Side-chain requirements of a minibinder against 6-carboxy-5,6,7,8-tetrahydropterin synthase

The target is bacterial 6-carboxy-5,6,7,8-tetrahydropterin synthase, an enzyme of the pathway that makes the modified tRNA nucleoside queuosine. The site considered here is formed mainly by two strands and their neighbouring loops, and the binder is a miniprotein of 82 residues.

Target sequence: MDQWVIYKEFYFEAAHQLPNHNGKCRRLHGHSWVGRVYLQGKTLHQHGSQQGMLMDYGEIKKYIQPLLDHYLDHYYLNETTGLENPTSEEIAKWIFNQLEKAGCPNLYAVEIQETCTSGCKYIKD

Starting binder sequence: GRERFANILFGSRPGYKRIIYSEMNREQFNEFKEAVREAIREGYEDDIAEIVRSLVRRYPDNPFYDEARELLDEAEEAIRRR

Backbone model:
């Protein structure tokens, strides 16, 4: 059966420390992070302002924005997320869990890119 | 330096309230600019370029856009001269 996977990209600048790392990442440092929220579904809206869409990208942003405003963008992630060792993997999982708790429909995956050539995608079973 | 930069943008020091880049006034931006330049002098131009490039891209209507572009150019030049 056909299905759609859509995503909304988002950005934040944040600092973190990885206290268990043997190198530079043990020190406090900042990154420019790129994230993506992936939604998956088999049925598009038939009517209304979202007709022909799995979900309006602006509606997806409404779930993302509170996390940016209160936890991620311009923050020290160890403190705001409560993660002891906030690797890209742990941050992706944390964001997924927050979106799930907030009731984001059709949530499929969260991706975090710490560099432009590498990233992590968290998918919950 | 780097710690001052991180404290301004991210509030990394206990009790310090971070300053939102897009909401900076002139005095706050001047402090940010000096912290950026200090960080470049300390050898953190890679981190600075990454972050400032993103801020410039995200906030093209910022009143300090041209000055932020200048800071980015300074960081990128420092990278090229290594």
């Amino acid at each position: 059966m056909d299905q759609w996977v859509i995503y909304k990209e988002f950005y934040f600048e944040a600092a973190h420390q990885l206290p268990n790392h043997n190198g530079k990442c043990r020190r406090l440092h900042g990154h420019s992070w790129v994230g993506r929220v992936y939604l998956q579904g088999k049925t598009l809206h038939q009517h209304g302002s979202q007709q022909g869409m799995l979900m309006d990208y602006g509606e997806i942003k409404k779930y993302i924005q509170p996390l940016l405003d209160h936890y991620l963008d311009h923050y020290y992630l160890n403190e705001t997320t409560g993660l002891e060792n906030p690797t890209s993997e742990e941050i992706a999982k944390w964001i997924f869990n927050q979106l799930e708790k907030a009731g984001c429909p059709n949530l499929y995956a969260v991706e975090i890119q710490e560099t432009c050539t590498s990233g992590c995608k968290y998918i919950k079973d | 330096g780097r710690e001052r930069f991180a404290n301004i943008l991210f509030g990394s020091r206990p009790g310090y309230k971070r300053i939102i880049y897009s909401e900076m006034n002139r005095e706050q931006f001047n402090e940010f600019k000096e912290a950026v330049r200090e960080a470049i002098r300390e050898g953190y131009e890679d981190d600075i370029a990454e972050i400032v490039r993103s801020l410039v891209r995200r906030y093209p209507d910022n009143p300090f856009y041209d000055e932020a572009r200048e800071l980015l150019d300074e960081a990128e030049e420092a990278i090229r001269r290594r």

On the target, the strand segments Y11 to A15 and H29 to S32 are bordered by the loop residues R27 and L28 and by a loop running from D73 to Y76. The binder meets this surface with helix 1, the loop that follows it, and helix 3. All structures and binding outcomes described here are computed by a model, and none is measured. Each candidate carries one substitution in the binder and is compared with the parent, meaning the best design at that point.

1. The first candidate changes Y to S at position 21, a loop residue whose backbone forms a hydrogen bond with target H74 and which also rests against that histidine. Predicted affinity decreases sharply, and the parent is kept. The variant cannot be placed on the target with confidence. Since serine retains the backbone groups needed for the hydrogen bond, the loss probably reflects the missing ring, which may both cover H74 and support the loop.

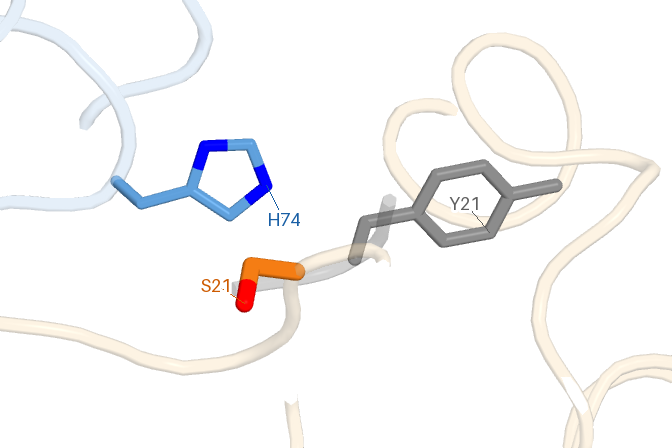
Y to S at position 21 is shown beside target H74, with the old side chain in gray, the new one in orange and the target in blue. The close-ups each come from a single predicted structure, whose polar contacts are dashed; the discussion ignores those that don't recur across predictions.

2. In helix 1, R is changed to Q at position 2. The arginine donates a hydrogen bond to the backbone of target L28 and lies near the similarly charged target R27. The candidate is level with the parent by the score and is not carried forward. Glutamine keeps the hydrogen bond and removes the pairing of like charges, while binder S12 gains contact with target Y76 and binder R58 loses contact with target Y11. Relieving the repulsion appears to be worth little by itself.

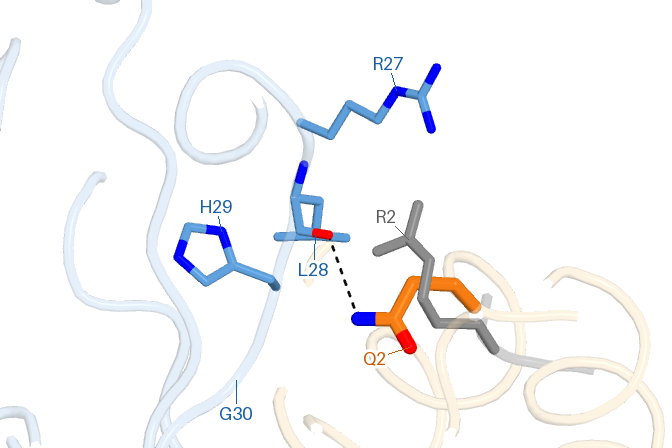
R to Q at position 2 is shown with target R27, L28, H29 and G30.

3. The next substitution is R to Q at position 18, in the loop. This arginine lies against target H74 and Y75, hydrogen bonding to the backbone of the former and also to the latter. The candidate is a far poorer predicted binder, so the parent stands. No reliable bound arrangement emerges. Glutamine can donate hydrogen bonds, but it is shorter and neutral, and it may not reach the same partners.

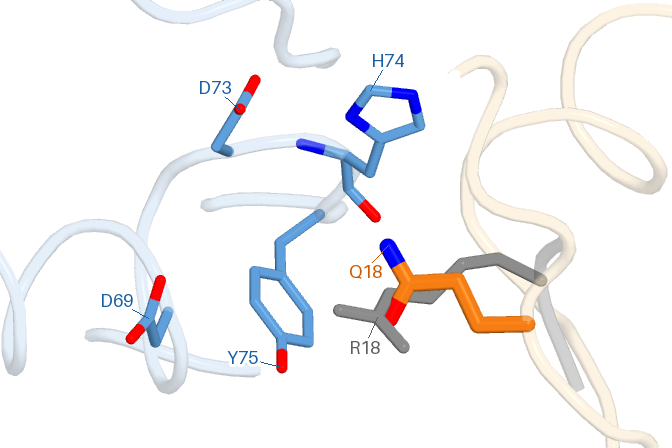
R to Q at position 18 is overlaid on the parent's pose, with target D69, D73, H74 and Y75.

4. The same arginine, with its contacts to target H74 and Y75, is now exchanged for a hydrophobic residue: R to I at position 18. This candidate underperforms severely in silico and is set aside. Its position on the target is again uncertain. Isoleucine offers nonpolar surface but no side-chain hydrogen bonds, and the two replacements together suggest that the site favors arginine's combination of reach, donor groups and charge.

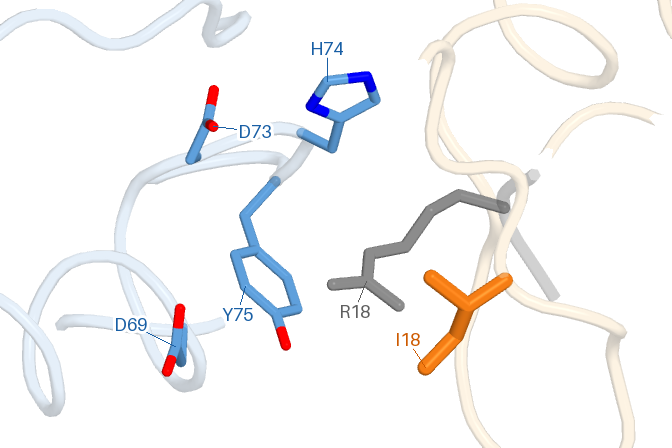
R to I at position 18 is superimposed on the parent's pose, near target D69, D73, H74 and Y75.

5. One residue further along the loop, I is changed to D at position 19, where the isoleucine only grazes target H74. The substitution is predicted to impair binding greatly, and isoleucine is retained. The model finds no trustworthy placement, and so marginal a contact does not explain the size of the effect. Possibly the isoleucine holds the loop against the binder's own core, a role that a charged aspartate would fill poorly.

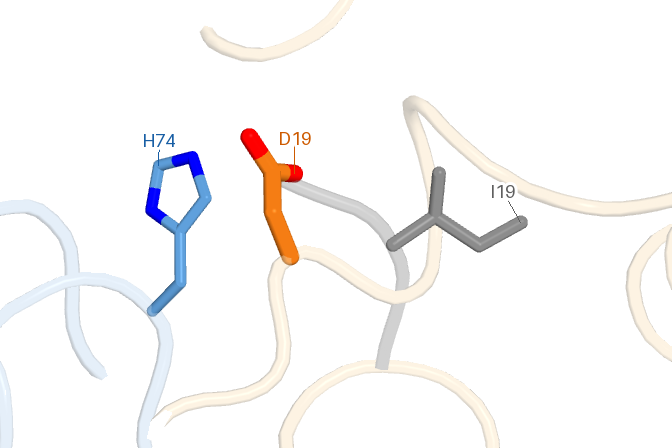
I to D at position 19 is shown next to target H74.

6. This candidate has F to V at position 10 in helix 1. The phenylalanine sits against target E13, A14 and A15 on the strand and H74 and Y75 on the loop. The result is far inferior by the score, leaving the parent unchanged. With no dependable complex to inspect, the likely explanation is that valine is too small to span both parts of the site. Its β-branched shape also suits a helix less well.

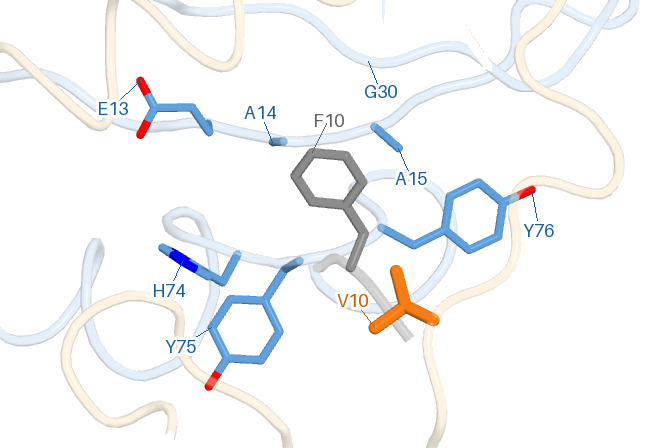
F to V at position 10 is overlaid on the parent's pose, among target residues including E13, A14, A15, H74 and Y75.

7. The adjacent helix residue changes from L to I at position 9, where leucine makes only a glancing contact with target H74. Predicted affinity decreases, and leucine stays. The variant's binding geometry is uncertain, and the contacts offer no clear cause. As the two residues are isomers, moving the branch closer to the backbone may disturb the helix or its fit within the binder.

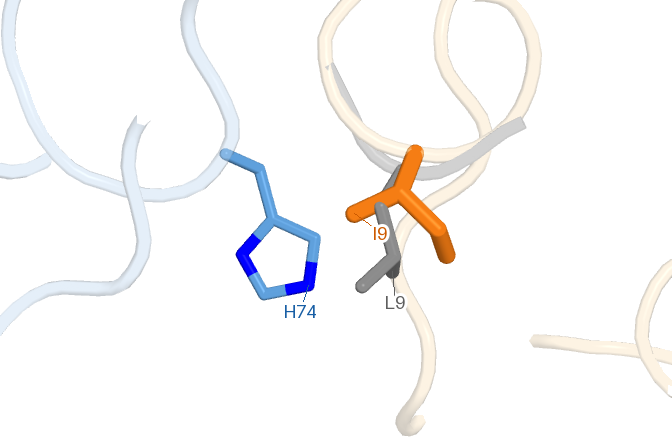
L to I at position 9 is shown with target H74.

8. Also in helix 1, A is changed to L at position 6. The alanine scarcely reaches target L28. The candidate outperforms the parent in silico by a wide margin and becomes the new parent. Leucine lies against both L28 and H29 of the target. It probably fills space that the methyl group leaves open, burying nonpolar surface with a side chain that is well suited to a helix.

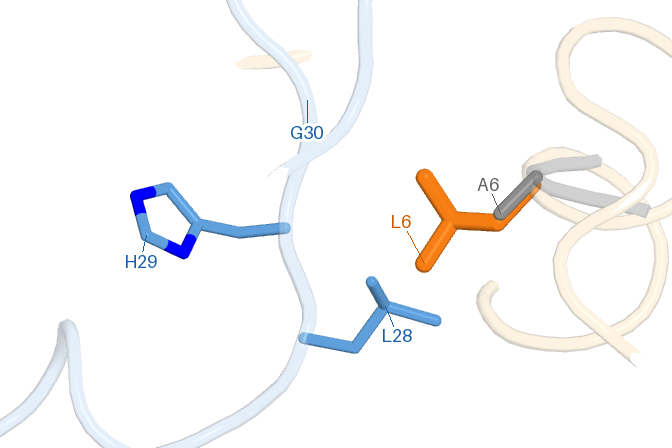
A to L at position 6 is shown with target L28, H29 and G30.

9. With L6 in place, R is changed to T at position 58 in helix 3. The arginine leans on target Y11 and forms salt bridges with target E13 and D73. Predicted affinity decreases steeply, and the substitution is dropped. The model cannot settle on a bound position for this variant. A short, neutral threonine presumably leaves the two acidic residues without their positive partner and falls short of the tyrosine.

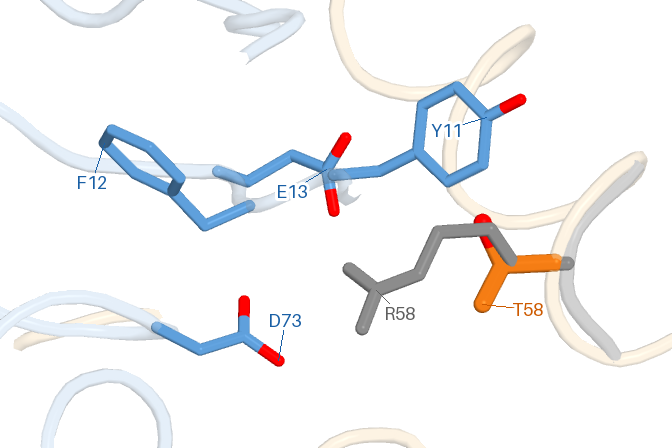
R to T at position 58 is overlaid on the parent's pose, with target Y11, F12, E13 and D73.

10. The series returns to the start of helix 1 with R to Y at position 2. In the parent, the arginine still hydrogen bonds to the backbone of target L28, close to target R27. The candidate is a better predicted binder and replaces the parent. Tyrosine rests against target H29 and hydrogen bonds to the backbone of target G30, while binder E50 loses its packing against target S32. Because glutamine also removed the charge without benefit, albeit in an earlier parent, the gain more likely comes from the ring and the new hydrogen bond.

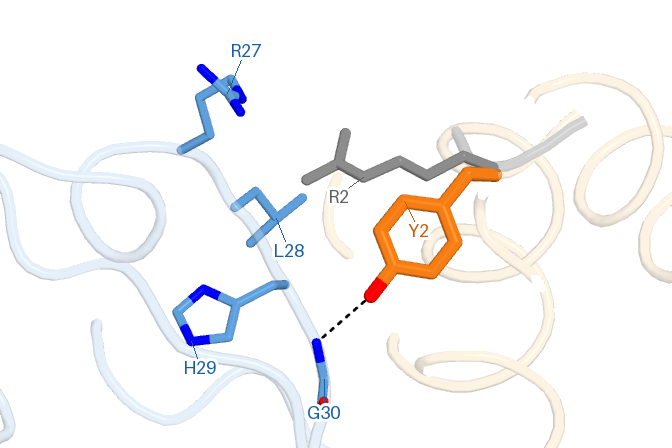
R to Y at position 2 is shown beside target R27, L28, H29 and G30.

11. In the parent carrying Y2 and L6, S is changed to V at position 12, a loop residue in contact with target L28 and Y76. The substitution is predicted to improve binding and is carried forward. Valine touches the same two residues, so the difference seems to lie in the character of the contact. A compact nonpolar group should match a leucine and an aromatic ring better than a hydroxyl does.

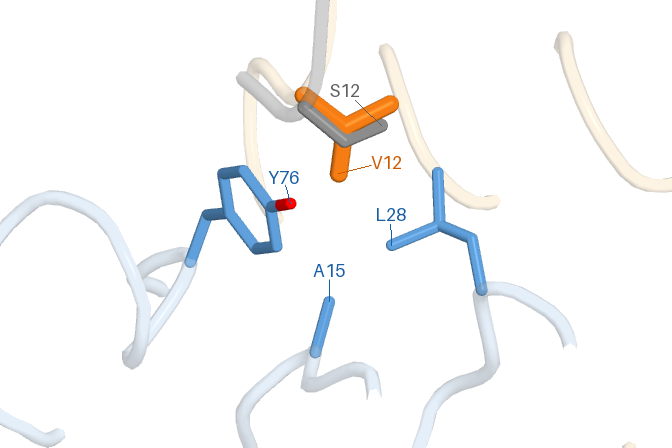
S to V at position 12 is shown with target A15, L28 and Y76.

12. In helix 3, L is changed to H at position 55, where leucine lies against target E13. The candidate is inferior by the score and is not adopted. Histidine keeps the E13 contact and both touches and hydrogen bonds to target H74, and binder I51 and S54 gain packing against E13. However, the backbone hydrogen bonds from binder Y21 to target H74 and from binder E50 to target S32 disappear, as does the contact of I51 with target G30. Accommodating the ring appears to shift the interface, at a cost greater than the local gain.

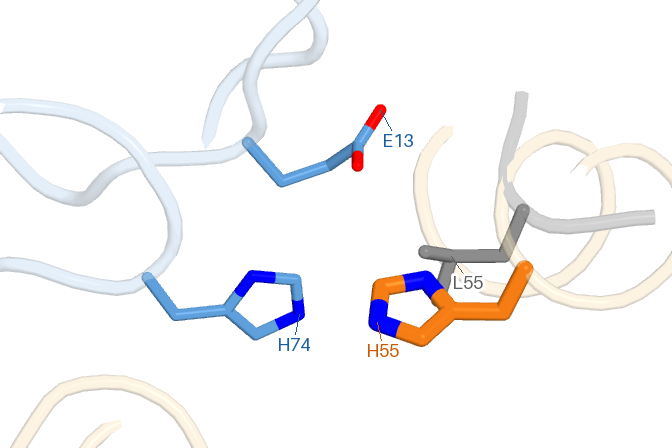
L to H at position 55 is shown with target E13 and H74.

13. One helical turn earlier, I is changed to V at position 51, which sits over target G30 and H31. Predicted affinity is essentially unchanged, and the parent is retained. Valine preserves both contacts and also meets target E13. The extra carbon of isoleucine thus seems dispensable, with either branched side chain able to cover this stretch of strand.

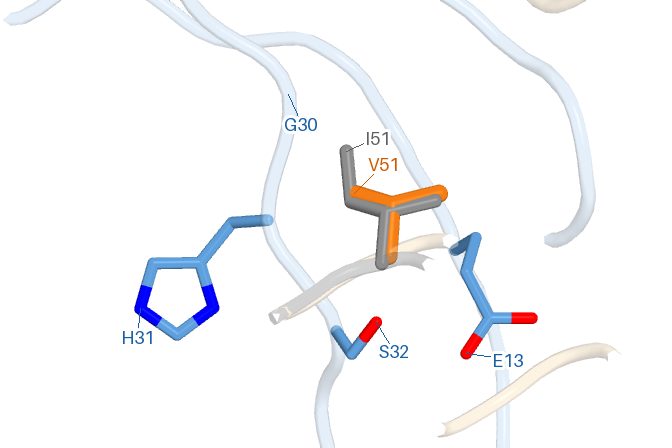
I to V at position 51 is shown with target E13, G30, H31 and S32.

14. The next candidate has V to R at position 12, replacing the valine that lies against target L28 and Y76. It underperforms in silico, so valine remains. Arginine reaches the same residues, and binder I51 gains contact with target E13, so the contacts alone do not account for the decline. Taken with serine, the result suggests that this patch prefers a compact hydrophobic group to a polar one, whether small or long and charged.

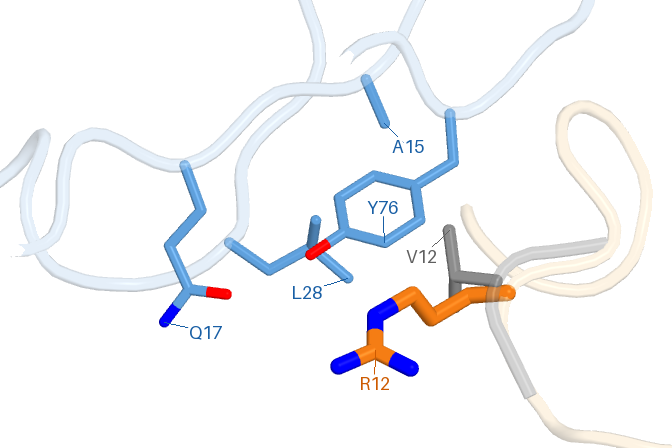
V to R at position 12 is shown with target A15, Q17, L28 and Y76.

15. In the loop, I is changed to K at position 20, where isoleucine contacts target H74. The candidate is neither a better nor a poorer predicted binder to any clear degree, and isoleucine is kept. Lysine also lies against H74. Its methylene chain probably supplies similar surface while the charged tip remains in solvent.

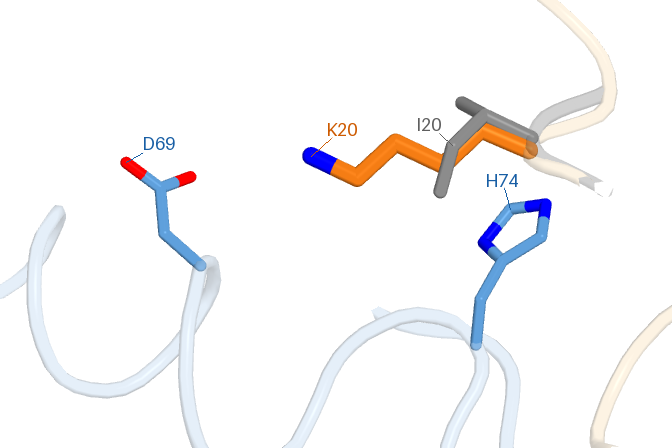
I to K at position 20 is shown with target D69 and H74.

16. The substitution N to S at position 62 falls in the loop after helix 3, where asparagine has no persistent contact with the target. Predicted binding is about the same, and the parent stands. Serine likewise makes no lasting contact, consistent with a position outside the interface that accepts either small polar residue.

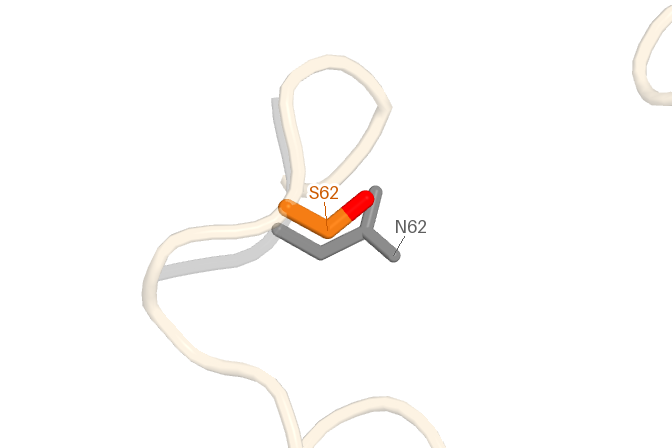
N to S at position 62 is shown, with no target residue near enough to be drawn.

The best design of the series is candidate 11, which combines R to Y at position 2, A to L at position 6 and S to V at position 12. It is a far better predicted binder than the starting design, and its interface is modelled with confidence.

Final binder sequence: GYERFLNILFGVRPGYKRIIYSEMNREQFNEFKEAVREAIREGYEDDIAEIVRSLVRRYPDNPFYDEARELLDEAEEAIRRR

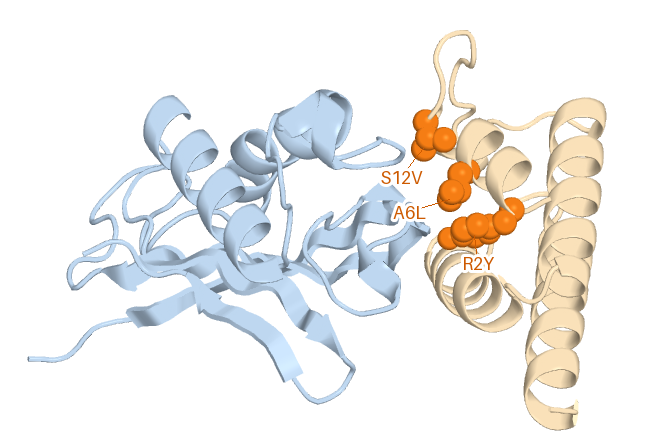
The whole final complex is shown with the target in pale blue, the binder in pale orange and the side chains that differ from the start as orange spheres.

The predictions favor a binder that engages the target's strands and its H74 loop together. The interface appears to rest on a large aromatic residue at binder position 10 to span the two, arginine at 18 to hydrogen bond with target H74 and Y75, tyrosine at 21 against H74, and arginine at 58 to pair with target E13 and D73. Around target L28 and H29, the model prefers added nonpolar surface: leucine at binder position 6, a compact valine at 12, and at 2 a tyrosine that also bonds to the target backbone. Binder E50 and S54 supply further hydrogen bonds, although their importance is untested.

There is some latitude at binder positions 20, 51 and 62, which accept lysine, valine and serine respectively. The predictions argue against shortening the side chains at 10, 18, 21 and 58, against a polar or charged residue at 12, and against replacing L55 with histidine, whose new hydrogen bond comes with the loss of others. They also favor keeping L9 and I19, which have little contact with the target but may maintain the shape that the binder presents to it.